# Nanobody design against an Actinomycetes VapC toxin

A leucine on one of the target's helices marks this site, and the starting nanobody surrounds it with CDR1 and framework side chains. The target is a VapC family toxin of a type II toxin-antitoxin system from Actinomycetes. All structures and binding outcomes here are computed predictions, with no laboratory measurement behind them.

Target sequence: MTSAFEPAHRWYLDTSAALKLFADEAESDALEQAILESSPQIFSSTLLETELRRVAVRHPEIAQSEISDFLQSIELVTLTQAAFRLAGQLPGATLRSLDALHLTAALLGGASAIVTYDRRLQAAARNMGLTALAPGQTQLP

Starting nanobody: EVQLVESGGGVVQPGGSLRLSCVASRITLNSPMMAWYRQTPGNQRDWLATIMLNRPNSYADSVKGRFTVSRDNAKNTVYLQMNSLRPEDTALYYCRDPKYGYWGQGTLVTVSS

Folding the sequences together gives this model.
């Protein structure tokens, strides 16, 4: 009787979004509220690990152990060779390689939405029919 | 299979206190965001409080100053301390970890005079 359960919506977080859960940034409250209201399952990919550890290198006040603790709290899907191949073929001449990897990981991981504050990635996701969320982000005129 | 189990509910008089517990089996409860919710019949689950790994805890206005969240990592447990309870706090209470995509059975709190 304990496992009959409909899974929640799955939201993929790129590094810009994950930082707002890790640290206190301008949009952190809005992101938190969106997650609380929608109650999604959140996940990311092994790319997030590299990017967050690079943040700690640039910001010595952040310990690597804090990054390790945070990463244990997020489901991380592995980027396979097939994921790299697919990411390299995504349309959009302005889509940068790291953003293509995030988008690919979201799609292969079954995301119903990608959460990102990078406007290029938002546009790329929407062009492929994936909902892009950036709670609290100011809409540009 | 990971399960979050709420406990500590019961019947209490107005003005009383209860402490709810949320325990996970087979995993460490260290999500960057864990939250408590409550639900009355016929209504959606209402968010109450959030405990954060690296950010301050937050509370809904309806419980601010009366409810406190805390974490005991040694016991792999998250708590909701509820003080100055009112009849409108009567509800089924849940904890949730966004890493996992399900809800438990909850624990019932009844506040009656």
């Amino acid at each position: 009787m304990t496992s009959a359960f409909e899974p929640a919506h799955r939201w993929y977080l790129d590094t810009s979004a994950a930082l707002k859960l890790f640290a206190d940034e301008a949009e952190s409250d809005a992101l938190e509220q969106a997650i609380l209201e929608s109650s999604p399952q959140i996940f990311s990919s092994t790319l997030l690990e590299t990017e967050l550890r690079r943040v700690a290198v640039r910001h010595p006040e952040i310990a690597q152990s804090e990054i390790s603790d945070f990463l244990q709290s997020i489901e991380l899907v592995t980027l396979t060779q097939a994921a790299f191949r697919l990411a390299g073929q995504l349309p959009g001449a302005t889509l940068r390689s790291l953003d293509a990897l995030h988008l690919t990981a979201a799609l292969l991981g079954g995301a119903s939405a990608i959460v990102t504050y990078d406007r290029r990635l938002q546009a790329a996701a929407r062009n492929m029919g994936l909902t892009a969320l950036a709670p609290g982000q100011t809409q540009l005129p | 299979e990971v399960q979050l189990v709420e406990s500590g509910g019961g019947v209490v008089q107005p003005g009383g206190s209860l402490r709810l517990s949320c325990v996970a089996s087979r995993i460490t409860l260290n999500s960057p965001m864990m939250a408590w919710y409550r639900q009355t019949p016929g209504n959606q689950r209402d968010w109450l409080a959030t405990i954060m790994l690296n950010r301050p805890n937050s509370y809904a206005d309806s419980v601010k100053g009366r409810f406190t969240v805390s974490r005991d990592n040694a016991k792999n447990t998250v708590y909701l301390q509820m003080n100055s309870l009112r009849p409108e706090d009567t509800a089924l209470y849940y904890c949730r970890d966004p890493k996992y995509g399900y809800w438990g059975q909850g624990t019932l709190v009844t506040v009656s005079s």

Numbering runs sequentially along each chain, without an antibody numbering scheme. Each round makes one substitution in the nanobody and compares it with the parent sequence, the best design up to that point.

## Round 1: Y100D

Y100D, in CDR3, is expected to hurt. The tyrosine only grazes target Q41, yet with aspartate the complex cannot be modelled reliably. So faint a contact does not explain the loss; the ring may support the loop's shape. The parent sequence stays.

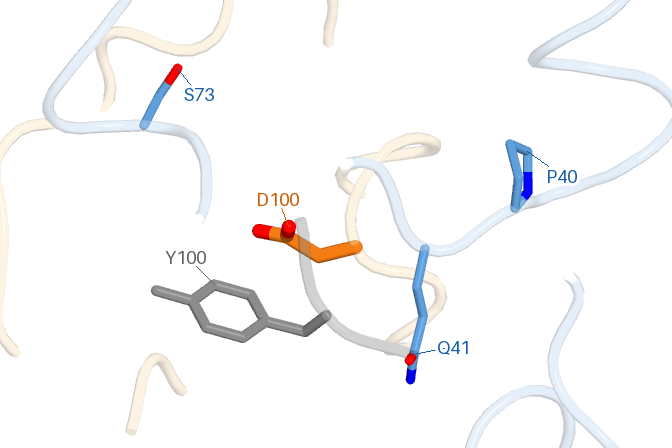
Y100D near target P40, Q41 and S73, with the old side chain gray, the new one orange and target residues blue. The close-ups each come from a single predicted structure, whose polar contacts are dashed; the text follows the consensus of the predictions, so the two can differ.

## Round 2: S58G

With S58G, in CDR2, computed binding holds level. Serine hydrogen-bonds to target E32, while glycine makes no lasting contact. That bond appears dispensable, and the substitution is not kept.

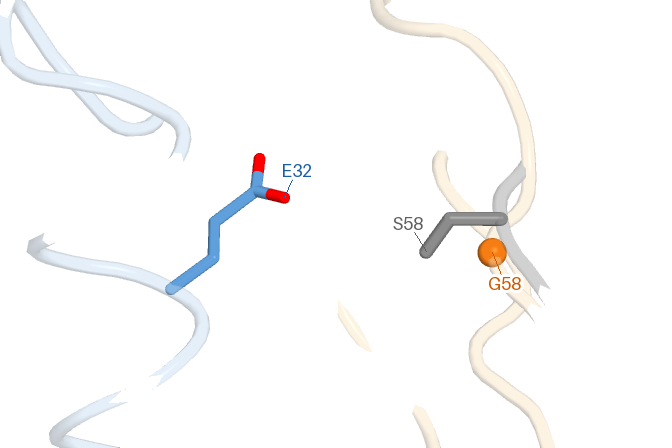
S58G beside target E32.

## Round 3: Y102D

Y102D, in CDR3, is expected to make little difference. Tyrosine rests against target F5, and aspartate gives up that contact. Elsewhere, nanobody M33 and L53 gain packing against target L21 and F70 respectively, which may compensate. The parent sequence is unchanged.

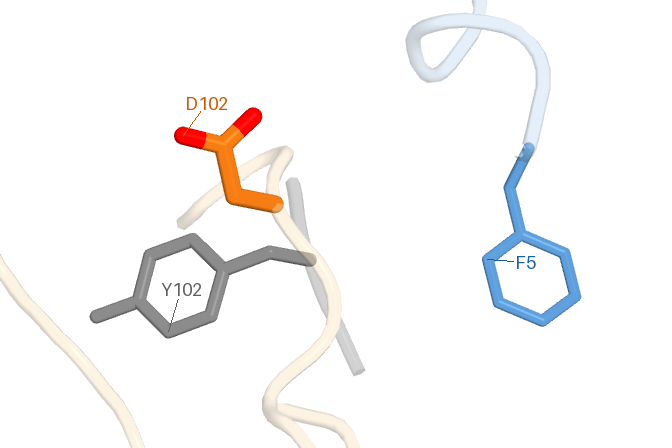
Y102D beside target F5.

## Round 4: N30F

Computed binding stays about the same with N30F, in CDR1. Asparagine's hydrogen bond to target Q72 disappears, and phenylalanine merely brushes target S73. The ring seems to find little surface to cover and is not retained.

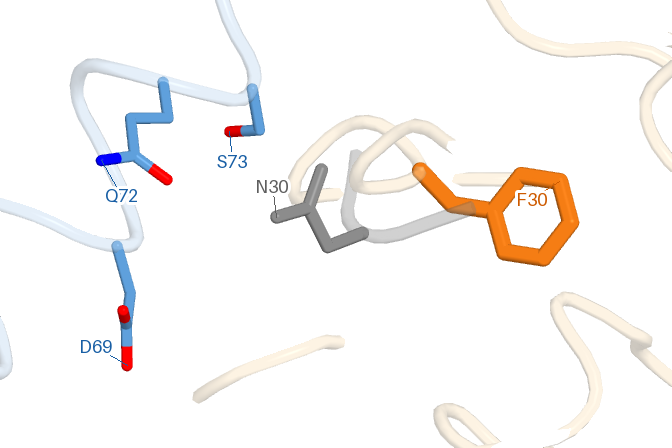
N30F with target D69, Q72 and S73.

## Round 5: G101T

G101T, in CDR3, sends computed binding down. Glycine forms a main-chain hydrogen bond with target A8, whereas the threonine variant has no dependable placement on the target. The loop may need glycine's small size or backbone freedom, and glycine stays.

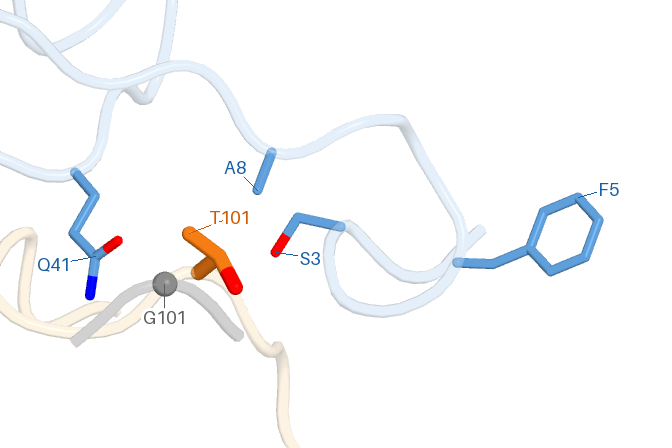
G101T among target S3, F5, A8 and Q41.

## Round 6: P32F

P32F, in CDR1, is expected to help greatly. Proline touches target F70 and S73. Phenylalanine keeps both and reaches target L21 and I42, apparently filling a hydrophobic recess. Its backbone also hydrogen-bonds to target S73, possibly aided by the amide hydrogen that proline lacks. Although nanobody N30 loses its bond to target Q72, this variant becomes the parent sequence.

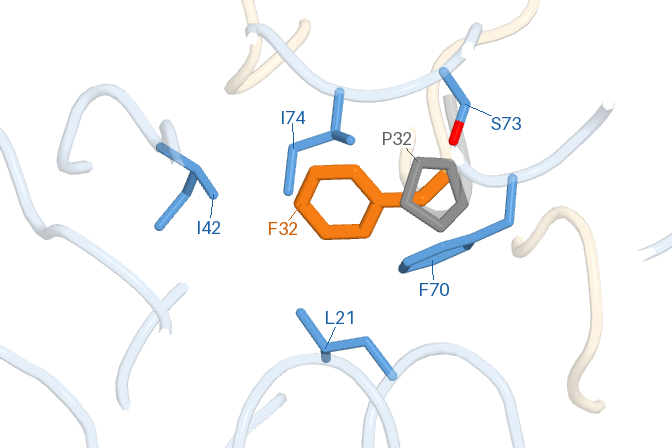
P32F with target L21, I42, F70, S73 and I74.

## Round 7: N54Y

N54Y, in CDR2, leaves computed binding essentially unchanged. Asparagine lies against target F22; tyrosine instead contacts target E66 and D69, hydrogen-bonding to the latter. Meanwhile, nanobody F32 loses target I42 and its main-chain pairing with target S73. Gains and losses may cancel, and N54 remains.

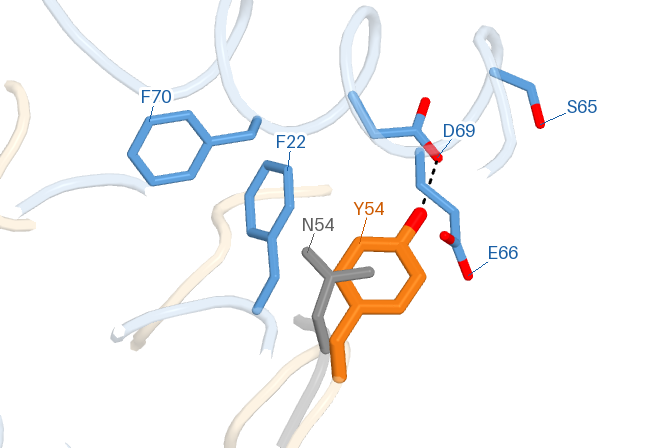
N54Y near target F22, S65, E66, D69 and F70.

## Round 8: N30S

Computed binding goes down with N30S, in CDR1. Asparagine now only skims target Q72 and S73, while serine hydrogen-bonds to target S73. However, nanobody F32 loses its main-chain bond to that same residue, and CDR2 loses packing against target L21 and F22. The new bond may come at the expense of more useful contacts. The substitution is dropped.

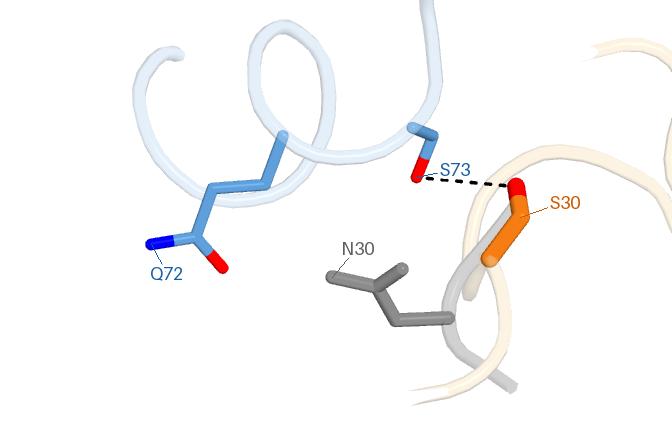
N30S beside target Q72 and S73.

## Round 9: R96Y

R96Y, in CDR3, is expected to help. Arginine lies against target S39 and hydrogen-bonds to its backbone. Tyrosine still covers that serine, adds target I35 and bonds to the backbone of target P40. With no salt bridge to lose, a ring plausibly suits this uncharged patch better. Y96 joins F32 in the parent sequence.

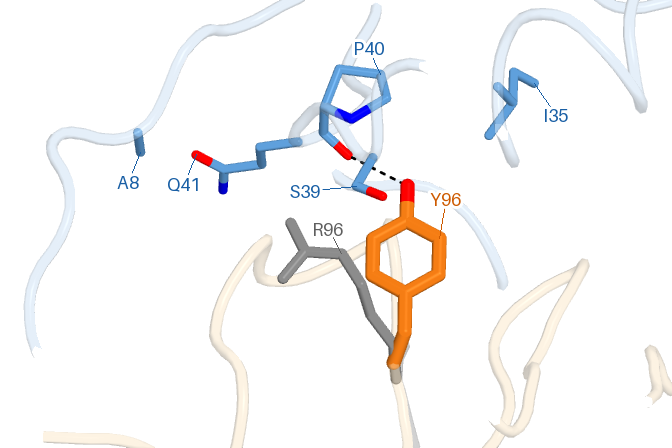
R96Y with target A8, I35, S39, P40 and Q41.

## Round 10: M33N

With M33N, in CDR1, computed binding goes down sharply. Methionine lies along the target helix at E32, I35 and L36, but asparagine yields no trustworthy model of the complex. A shorter, polar side chain probably cannot cover this largely hydrophobic face. M33 is retained.

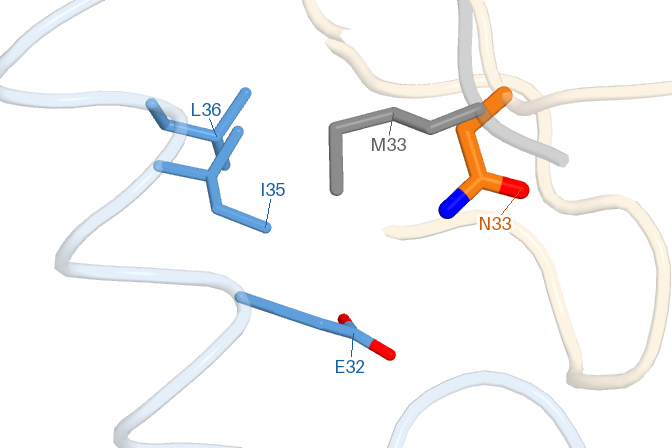
M33N at target E32, I35 and L36, with the variant laid onto the earlier design's pose.

## Round 11: G101D

G101D, in CDR3, is expected to hurt badly. Glycine sits lightly against target P40 and Q41 in this parent sequence. Aspartate contacts target T2 and hydrogen-bonds to target S39, but the nanobody shifts, and its F32 and Y37 lose bonds to the backbone of target S73 and L36 respectively. Together with threonine, this suggests that a side chain is hard to accommodate here. Glycine stays.

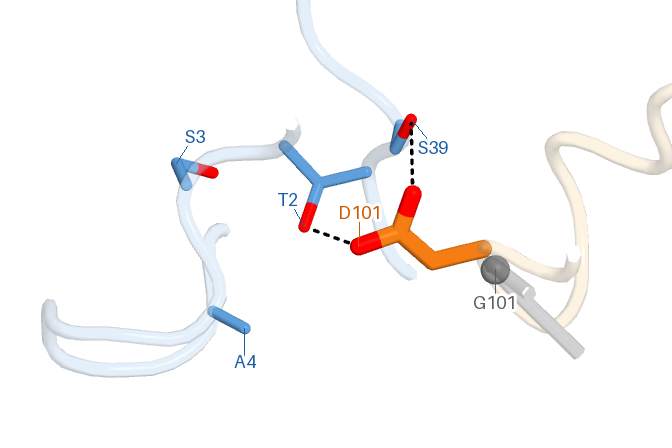
G101D near target T2, S3, A4 and S39, with the old binder laid onto the new pose.

## Round 12: Y96D

Computed binding goes down steeply with Y96D, in CDR3. Tyrosine's packing against target I35 and its bond to the backbone of target P40 vanish, leaving a glancing contact with target S39. Aspartate is probably too short, and its charge is a poor match for backbone carbonyls. The parent sequence keeps Y96.

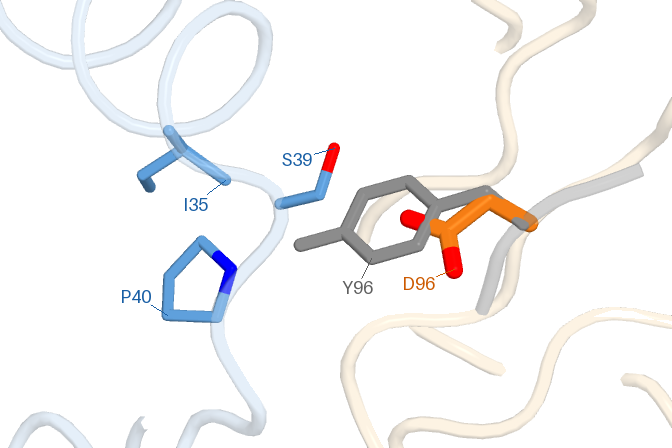
Y96D with target I35, S39 and P40.

## Round 13: R55Y

R55Y, in CDR2, is expected to hurt severely. Arginine forms salt bridges with target D24, D29 and E32. Tyrosine hydrogen-bonds to target S28 and the backbone of target K20 and A23, but these neutral bonds apparently cannot replace a positive charge in an acidic cluster. R55 remains.

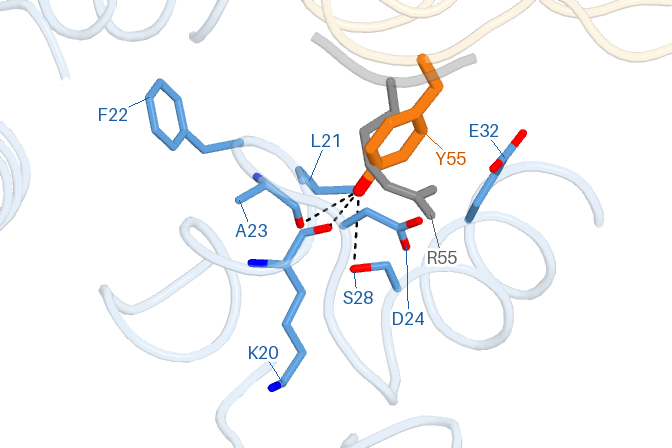
R55Y among target K20, L21, F22, A23, D24, S28 and E32.

## Round 14: P98F

P98F, in CDR3, sends computed binding up. Proline touches target I42 and shares a main-chain hydrogen bond with it. Phenylalanine preserves the bond and spreads across target I35, L36, S39 and P40, likely burying more hydrophobic surface. Nanobody Y37 and Y96 also gain hydrogen bonds to target S39. F98 enters the parent sequence.

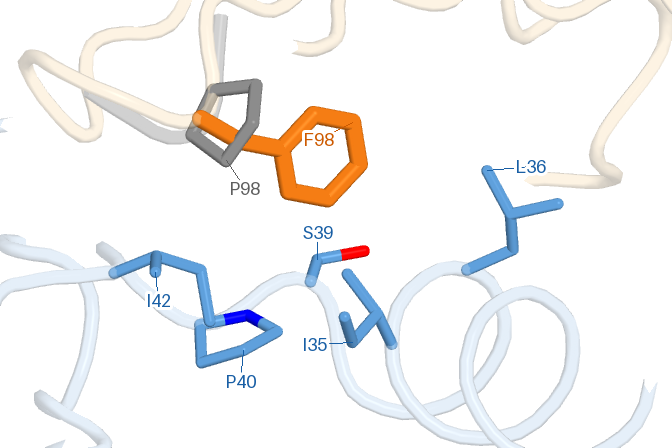
P98F with target I35, L36, S39, P40 and I42.

## Round 15: N54F

N54F, in CDR2, is expected neither to help nor to hurt. Phenylalanine keeps asparagine's contact with target F22 and adds target D69 and F70, but neighboring nanobody R55 lets go of target A23. As with tyrosine, a larger side chain seems to trade some contacts for others. It is not carried forward.

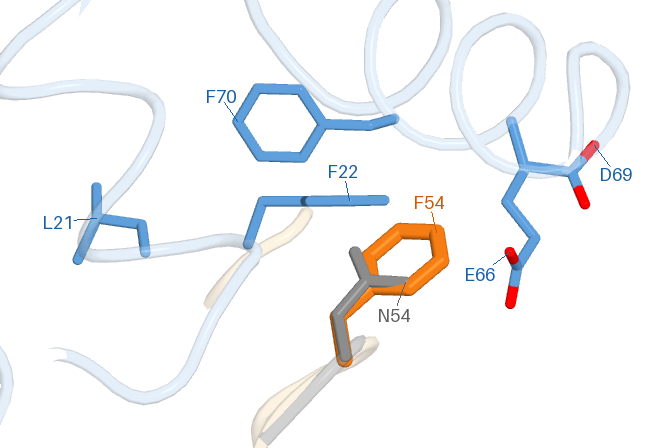
N54F near target L21, F22, E66, D69 and F70.

## Round 16: Y96F

Computed binding scarcely moves with Y96F, in CDR3. Both rings lie against target S39 and P40, but phenylalanine lacks tyrosine's hydrogen bonds to their backbone. This suggests that the ring matters more than the hydroxyl. The parent sequence stands.

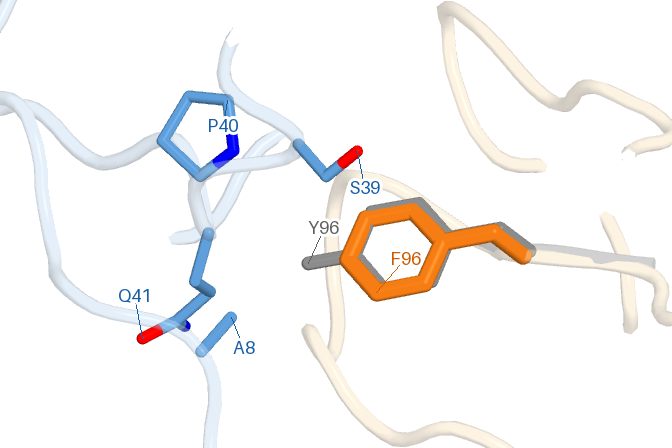
Y96F with target A8, S39, P40 and Q41.

## The resulting design

The best design combines P32F, R96Y and P98F. Its predicted binding is far better than that of the starting nanobody, and its interface is modelled with confidence.

Final nanobody: EVQLVESGGGVVQPGGSLRLSCVASRITLNSFMMAWYRQTPGNQRDWLATIMLNRPNSYADSVKGRFTVSRDNAKNTVYLQMNSLRPEDTALYYCYDFKYGYWGQGTLVTVSS

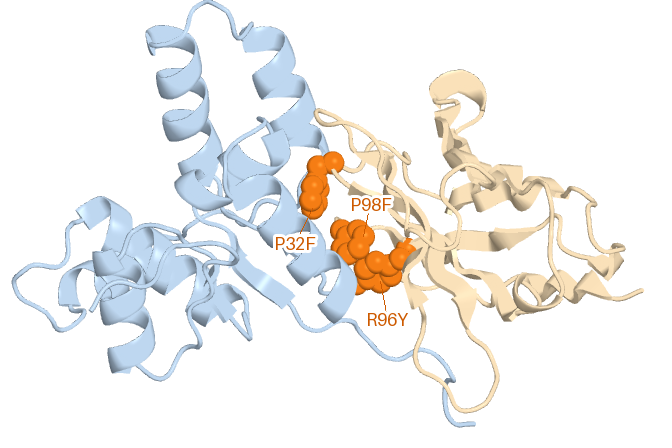
The whole final complex, with the target pale blue, the nanobody pale orange and side chains that differ from the start as orange spheres.

## What the target favors

The predictions favor broad hydrophobic coverage alongside a well-placed positive charge. Nanobody position 32 suits phenylalanine, reaching target L21, I42 and F70. Position 33 suits methionine against target I35 and L36, with phenylalanine at 98 extending that coverage. Position 96 takes either tyrosine or phenylalanine over target S39 and P40. Position 55 calls for arginine facing target D24, D29 and E32.

The predictions also favor keeping nanobody Y100 and G101. They disfavor aspartate at 96, 100 or 101, threonine at 101, asparagine at 33, tyrosine at 55 and serine at 30. Aromatic rings at 30 and 54 bring no computed gain, while the side-chain contacts at 58 and 102 appear expendable. New hydrogen bonds are not expected to help when they cost the established packing, backbone bonds or salt bridges.